Researcher: The target is an OST-HTH/LOTUS domain-containing protein from Pseudomonadota, possibly just one domain of it. The site spans helices and neighbouring strands and loops.

Target: MAIANLPDLREILTLAIEEKARDHGWAALGGVGAYISKNHASFDARNYGFTKLGPLVRAQNTIVIKEIPDGEITHIHVRLSNA

Starting minibinder: MSKEVKKLKKKLKKLIKIYKLDNFEDNNPLKVAEKYGPEMKKLSKEMLKLAKKIKKEGKMSGEDKKIVKHSKSLIRYLKEILPDEFEDIDENLN

The two are predicted to dock like this:
């Protein structure tokens, strides 16, 4: 019986954030999601116990979230906490 | 509120609805772009054209300025997350 190994979540998120980062390491969460979908077509947050990418990212203690209100919407940005 | 500001506000509401489809629900902004990409581009181009005309007129209330600001911010954000789809959109109004 073969046991499927999940790809390394931290590696996937780190690369995506680094590739999409702009000012001071901040990346738009939507851009991170698009990068992951493009480069890891089988990625699914549900395989890691989350229904969506947002909650999955918020659970990572290596990632800092910044929410920027803009009228009726809130832009979500993420950064690696590498301190 | 001018006719152009009313048009811009209406288009902004439509674009926000599409953006909210991408707001973590299905975890896949590329699939939203496949379905709604042409509409998002059309709306964005029309919105920038309206915003340019409104700024050129120079008679903006505080509410008008907010509508223009939020329109540009949302288009800039969409271009950031979907750069290939929005390649030919210039969100700068100078």
């Amino acid at each position: 019986m073969a046991i499927a190994n999940l790809p390394d979540l931290r590696e996937i998120l780190t690369l995506a954030i680094e590739e999409k980062a702009r000012d001071h390491g901040w990346a738009a969460l939507g851009g991170v999601g698009a990068y992951i979908s493009k480069n890891h077509a089988s990625f699914d947050a549900r395989n890691y116990g989350f229904t969506k990418l947002g909650p999955l990212v918020r659970a990572q203690n290596t990632i800092v979230i910044k929410e920027i209100p803009d009228g009726e919407i809130t832009h979500i940005h993420v950064r690696l906490s590498n301190a | 509120m001018s006719k152009e500001v009313k048009k811009l506000k209406k288009k902004l509401k439509k674009l926000i609805k599409i953006y909210k489809l991408d707001n973590f629900e299905d975890n896949n902004p590329l699939k939203v772009a496949e379905k709604y990409g042409p509409e998002m581009k059309k709306l964005s181009k029309e919105m920038l054209k309206l915003a340019k005309k409104i700024k050129k007129e120079g008679k903006m209330s505080g509410e008008d300025k907010k509508i223009v600001k939020h329109s540009k911010s949302l288009i800039r954000y969409l271009k950031e997350i979907l750069p290939d789809e929005f390649e030919d959109i210039d969100e700068n109004l100078n």

Modeller: All structures and binding outcomes here are computed, not measured. Each trial modifies the running best, initially this minibinder.

Researcher: Binder Phe24 touches target Leu29 and Ile76, while binder Pro29, Leu30 and Ile81 cover the target helix from Gly30 to Lys38. Should F24R/P29R/L30M/I81W be considered a gain-of-binding variant?

Modeller: No, it is predicted to lose binding, with no reliable pose. Two arginines and a bulky tryptophan may fit these close nonpolar contacts poorly.

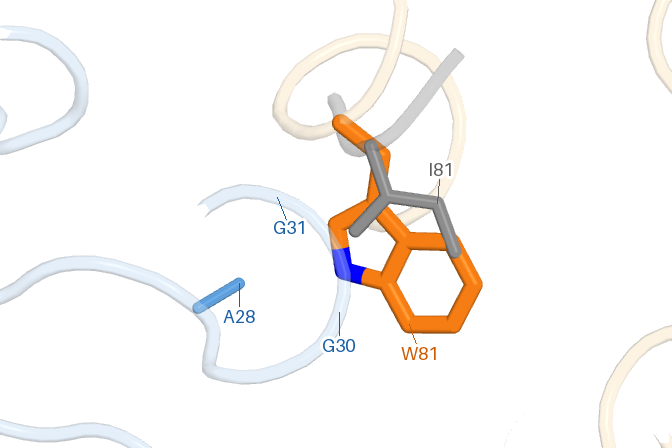
I81W near target Ala28, Gly30 and Gly31, with the old side chain gray, the new orange and target residues blue. Dashes in these pictures mark polar contacts in a single prediction; a bond that most other predictions lack is treated as absent in the text.

Researcher: Binder Ile16 rests against target Glu72 and Ile73, and binder Glu80 forms a salt bridge with target Arg22. Would you expect I16L/E80P to help engagement?

Modeller: No, it should hinder it greatly, and the predicted placement is uncertain. Proline removes the charge and probably disrupts the binder's third helix, though Leu16 may contribute.

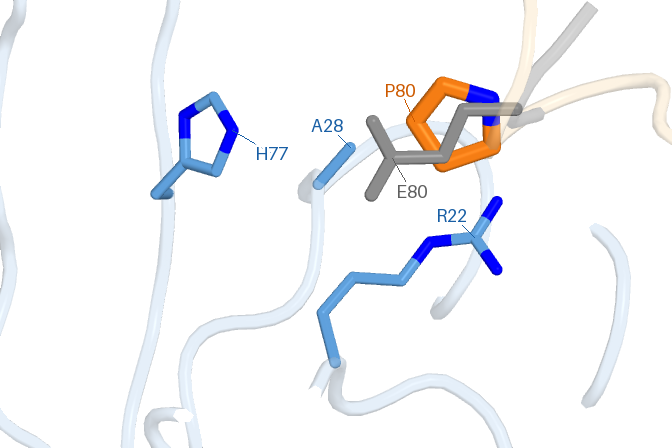
E80P near target Arg22 and Ala28.

Researcher: Binder Leu30 touches target Ala34, Ser37 and Lys38; binder His70, target Asp70 and Gly71; binder Tyr77, target Ala28 and His75. Binder Glu80 pairs with target Arg22. Is my colleague right that L30V/H70Y/Y77Q/E80Y binds more poorly?

Modeller: No, it is predicted to bind more strongly and becomes the running best. Val30 and Tyr70 keep their predecessors' contacts, and Gln77 retains target His75. Tyr80 trades the salt bridge for hydrogen bonds to the backbone of target Lys20 and Ala28, and packs against target Arg22 and Gly31. A ring that both packs and hydrogen-bonds may suit this patch, but its share of the gain is unknown.

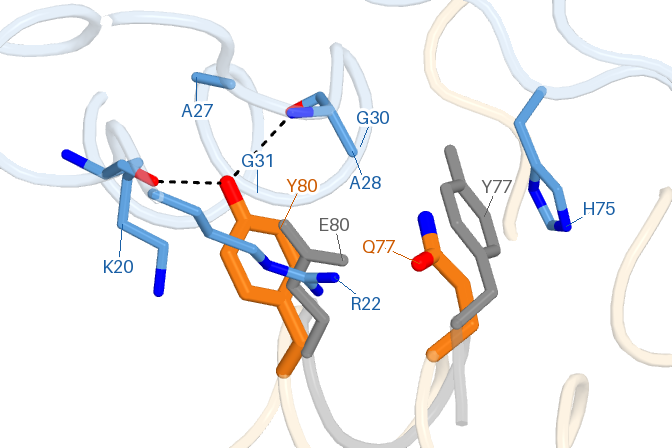
E80Y/Y77Q near target Lys20, Arg22, Ala28 and His75.

Researcher: Binder Asn27 now only grazes target Ser37, Ala45 and Leu53, and binder Pro38 makes no lasting contact. Imagine a version differing only by N27D/P38D. How would its affinity compare?

Modeller: Its predicted affinity is higher, so both substitutions carry forward. Asp27 brushes target Lys52 and Leu53, while Asp38 stays off the interface. Attraction to the lysine may help, but the contacts explain little.

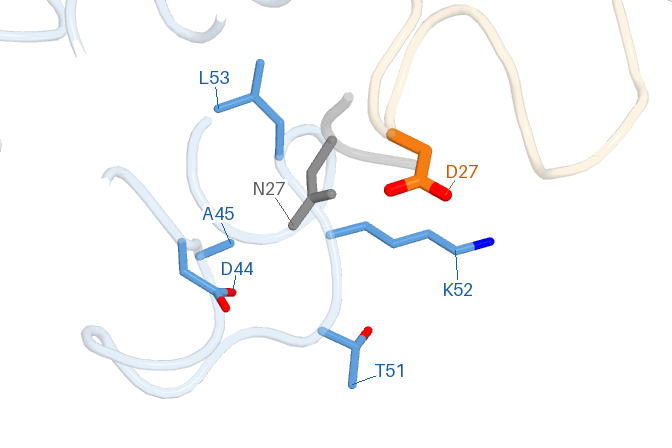
N27D near target Lys52 and Leu53.

Researcher: Binder Ile16 and Leu74 touch target Ile73, binder Glu25 hydrogen-bonds to target Ile76's backbone, and binder Gln77 meets target His75. True or false: I16L/E25K/L74Y/Q77I would boost affinity.

Modeller: False; predicted affinity falls sharply, without a dependable pose. Reversing the loop's charge or reshaping the packing around target Ile73 could be responsible.

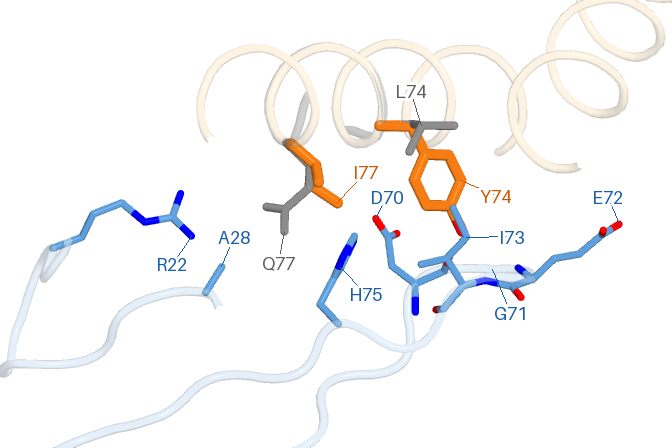
Q77I/L74Y overlaid on the earlier pose, near target Ile73 and His75.

Researcher: Binder Glu25 contacts target Leu29 and Ile76; binder Tyr70, target Asp70 and Gly71; binder Leu74, target Ile73. Binder Leu82 skims target Ala34. Is E25N/Y70Q/L74F/L82I a gain-of-binding variant?

Modeller: No, the predicted loss is large and the docking unresolved. Gln70 gives up a flat packing surface, and Phe74 may crowd target Ile73.

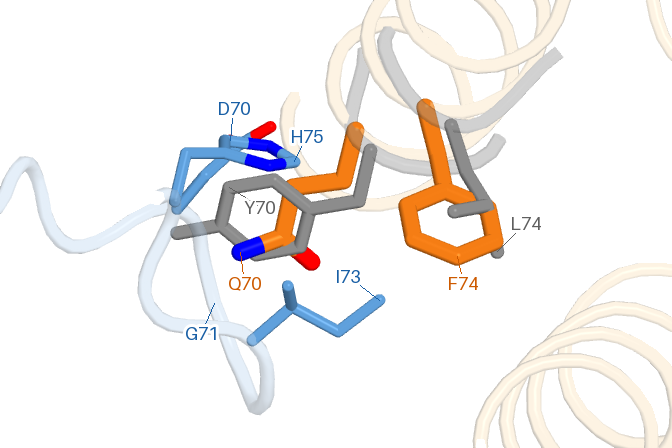
Y70Q/L74F overlaid on the earlier pose, near target Asp70, Gly71 and Ile73.

Researcher: Binder Glu25 contacts target Ile76, binder Pro29 and Val30 flank target Ala34, and binder Glu85 pairs with target Lys38. Would you expect E25Q/P29Q/V30A/E85D to help?

Modeller: No, it should badly hinder engagement, and no convincing pose emerges. Losing proline's rigidity and valine's bulk may loosen the fit between the helices.

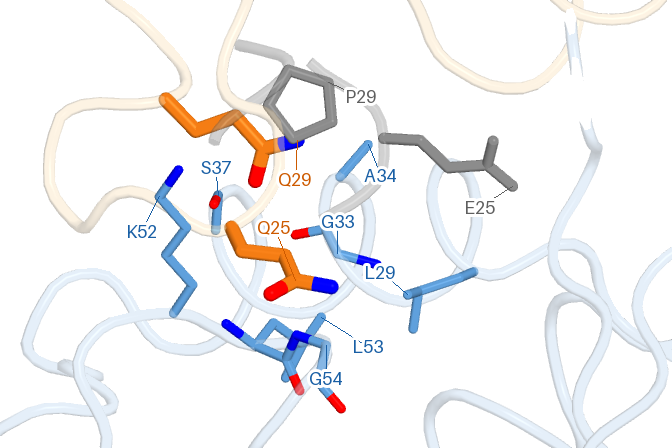
E25Q/P29Q overlaid on the earlier pose, near target Leu29, Gly33 and Ala34.

Researcher: Binder Asp27 and Leu82 lightly touch target Lys52 and Ala34 respectively. Binder Val30 meets target Ala34, Ser37 and Lys38, and binder Gln77 meets target His75. My colleague thinks D27L/V30P/Q77I/L82E binds more poorly. Your opinion?

Modeller: The prediction backs your colleague by a wide margin, leaving the placement uncertain. Consecutive prolines may distort the start of the binder's second helix, and Leu27 removes a charge near a target lysine.

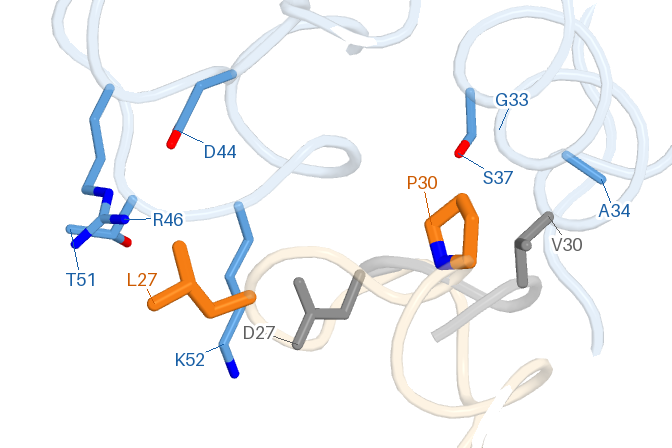
V30P/D27L near target Ala34, Ser37 and Lys52.

Researcher: Binder Asn23 grazes target Lys52, binder Lys55 has no stable contact, and binder Asp84 and Glu85 both pair with target Lys38. How would a version differing only by N23G/K55I/D84E/E85L compare?

Modeller: Its predicted affinity is much higher, making it the running best. Glu84 keeps the salt bridge, Ile55 and Leu85 make no persistent contact, and Gly23 still grazes target Lys52. The loop's hydrogen bonds rearrange: binder Glu25 switches from target Ile76 to a backbone-to-backbone bond with target Gly30, and binder Asp27 replaces Asp26 at target Leu53's backbone. Glycine's flexibility might allow this, but no trial isolates it.

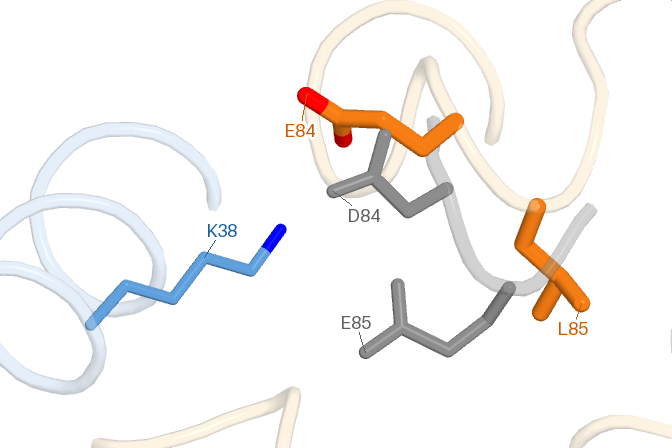
D84E/E85L near target Lys38.

Researcher: Binder Asp22 and Lys69 form salt bridges with target Lys52 and Asp70 respectively. Binder Glu25 and Ile81 both contact target Gly30. True or false: D22Y/E25Y/K69R/I81A would boost affinity.

Modeller: False; computed affinity drops steeply, with no trustworthy pose. Tyr22 cannot form a salt bridge, and alanine may be too small to cover the target's glycines.

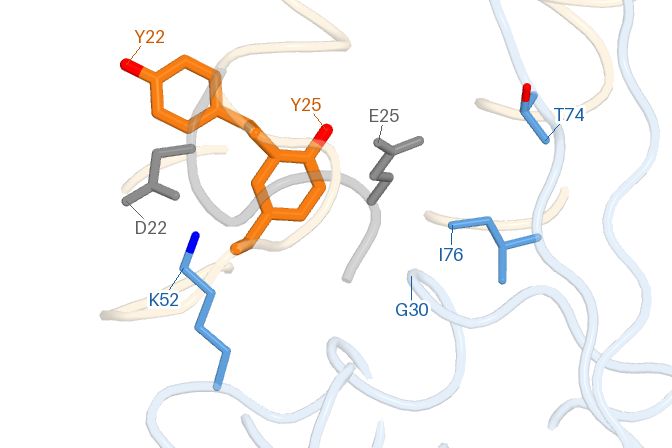
E25Y/D22Y overlaid on the earlier pose, near target Gly30 and Lys52.

Researcher: Binder Tyr19 and Lys20 lie against target Ile73, with that lysine also hydrogen-bonding to target Glu72's backbone. Binder Phe24 skims target Gly30, and binder Asp26 shares a backbone hydrogen bond with target Gly54. Does Y19F/K20R/F24W/D26E gain binding?

Modeller: No, it is predicted to lose a great deal, and its orientation is unclear. These conservative substitutions suggest that exact size and shape matter here.

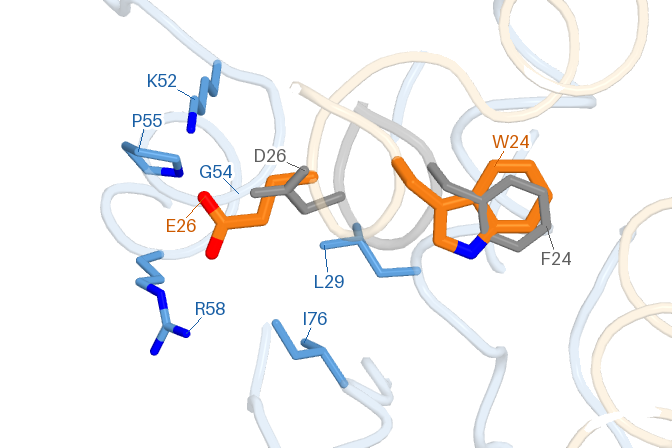
D26E/F24W near target Leu29, Lys52 and Gly54.

Researcher: Binder Tyr19 touches target Ile73, and binder Ser73 hydrogen-bonds to target Asp70. Would you expect Y19L/S73T to help?

Modeller: No, it should strongly hinder engagement, and the model settles on no pose. Threonine keeps the hydroxyl, but its branching may suit the helix poorly; alternatively, leucine may be an inadequate substitute for the ring.

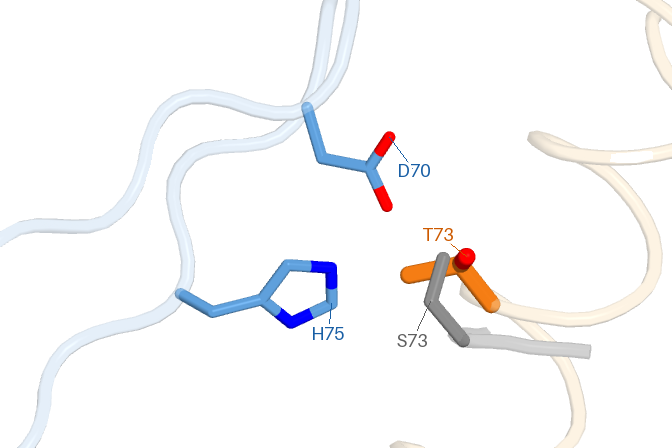
S73T near target Asp70 and His75.

Researcher: Binder Ile16 touches target Glu72 and Ile73; binder Pro29, target Gly30, Gly33 and Ala34; binder Ser73, target Asp70; binder Gln77, target His75. Does I16K/P29I/S73K/Q77V bind more poorly, as my colleague thinks?

Modeller: Yes, far more poorly in the prediction, which gives no firm placement. Despite the nearby target acids, lysines may fit badly where compact side chains sat, and proline's shape is also lost.

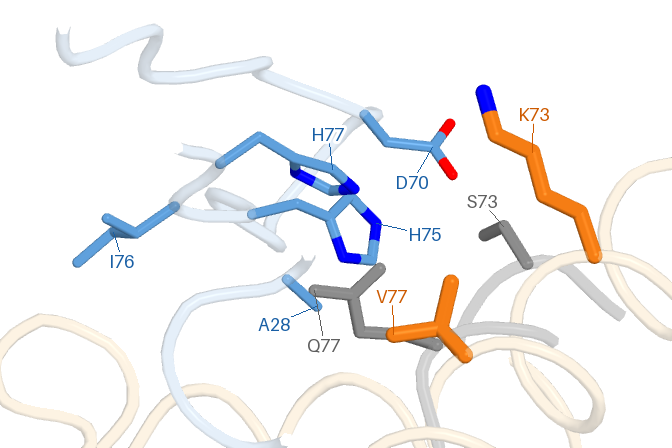
Q77V/S73K near target Asp70 and His75.

Researcher: Binder Lys20 contacts target Glu72 and Ile73, and binder Asp22 pairs with target Lys52. How would a version with K20P/D22S compare?

Modeller: Predicted affinity is far lower and the pose doubtful. Proline may distort the end of the first helix, while serine forfeits the charge pair.

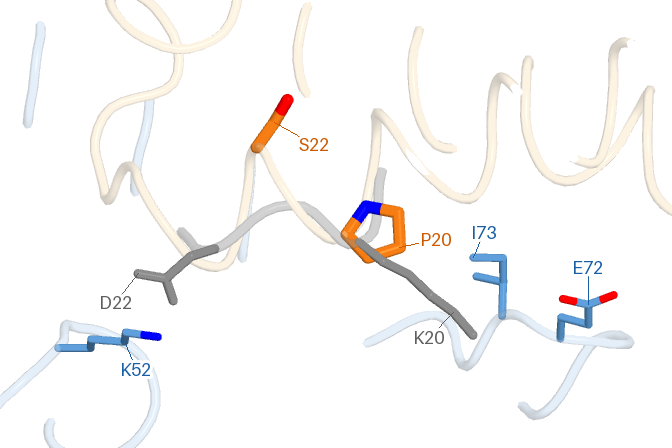
K20P/D22S overlaid on the earlier pose, near target Lys52, Glu72 and Ile73.

Researcher: Binder Glu25 hydrogen-bonds to target Gly30 backbone to backbone, and binder Lys69 pairs with target Asp70. True or false: E25D/K69E would boost affinity.

Modeller: False; predicted affinity falls greatly. Asp25 keeps the backbone bond, but Glu69 loses contact. Binder Lys20 gains a salt bridge with target Glu72, and binder Tyr70 a hydrogen bond to target Asp70's backbone, without compensating. Charge reversal beside that aspartate is the likelier cause.

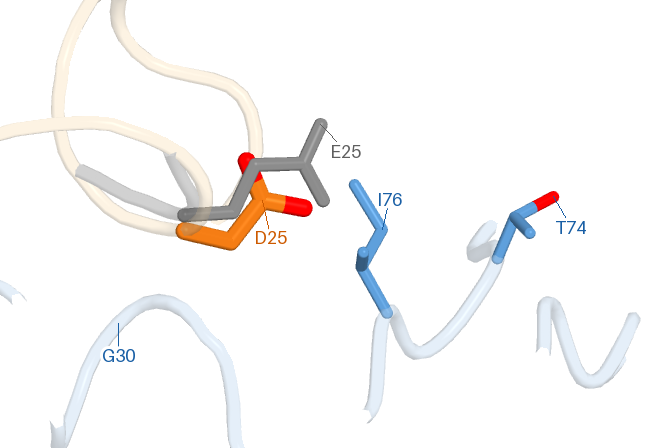
E25D near target Gly30, Thr74 and Ile76.

Researcher: Binder Ile16 touches target Glu72 and Ile73; binder Tyr70, target Asp70 and Gly71; binder Gln77, target His75. Binder Asn28 hydrogen-bonds to target Ser37. Is I16M/N28L/Y70F/Q77N a gain-of-binding variant?

Modeller: No, a large loss is predicted, with no reliable docking. Leucine's side chain cannot hydrogen-bond, and the shorter Asn77 may miss target His75.

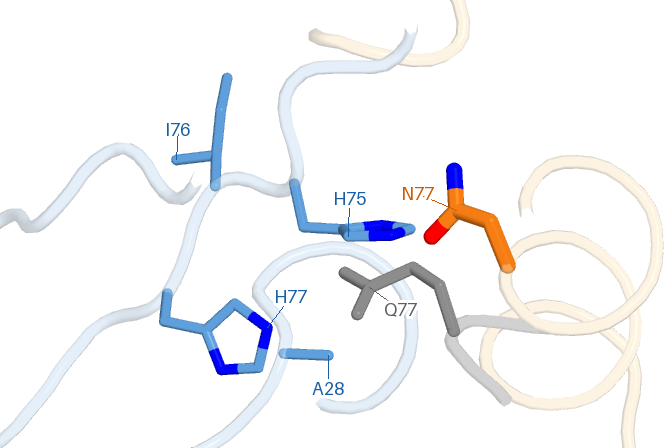
Q77N near target Ala28 and His75.

Researcher: Which design is best overall?

Modeller: The one combining L30V/H70Y/Y77Q/E80Y, N27D/P38D and N23G/K55I/D84E/E85L. It has a confidently modelled interface and is predicted to bind far better than the start.

Final design: MSKEVKKLKKKLKKLIKIYKLDGFEDDNPVKVAEKYGDEMKKLSKEMLKLAKKIIKEGKMSGEDKKIVKYSKSLIRQLKYILPELFEDIDENLN

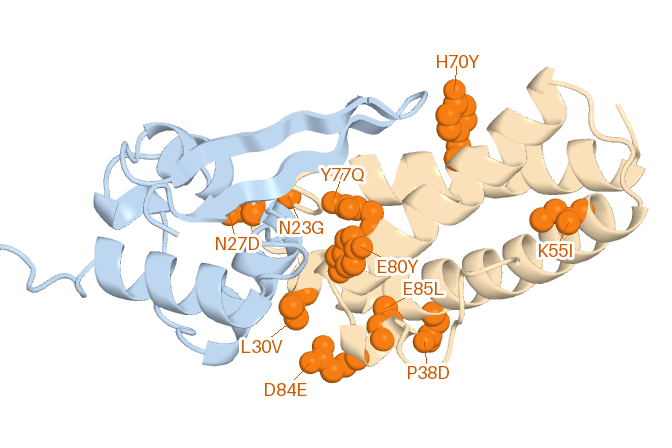
The final complex, with the target pale blue, the binder pale orange and side chains that differ from the start as orange spheres.

Researcher: What does this target want from a binder?

Modeller: The predictions favor compact binder Pro29, Val30 and Ile81 against the target's glycine- and alanine-bearing helix, and binder Ile16, Tyr19 and Lys20 around target Ile73. They favor tyrosines at binder positions 70 and 80, with polar binder Asn28, Ser73 and Gln77 facing target Ser37, Asp70 and His75. Charges are complementary: binder Asp22, Lys69 and Glu84 pair with target Lys52, Asp70 and Lys38. The acidic binder loop from Glu25 to Asp27 hydrogen-bonds to the target's backbone.

They suggest avoiding new prolines in helices, extra bulk against the target helix and an acid at binder position 69. Substitutions always came in groups, so each individual preference remains an inference.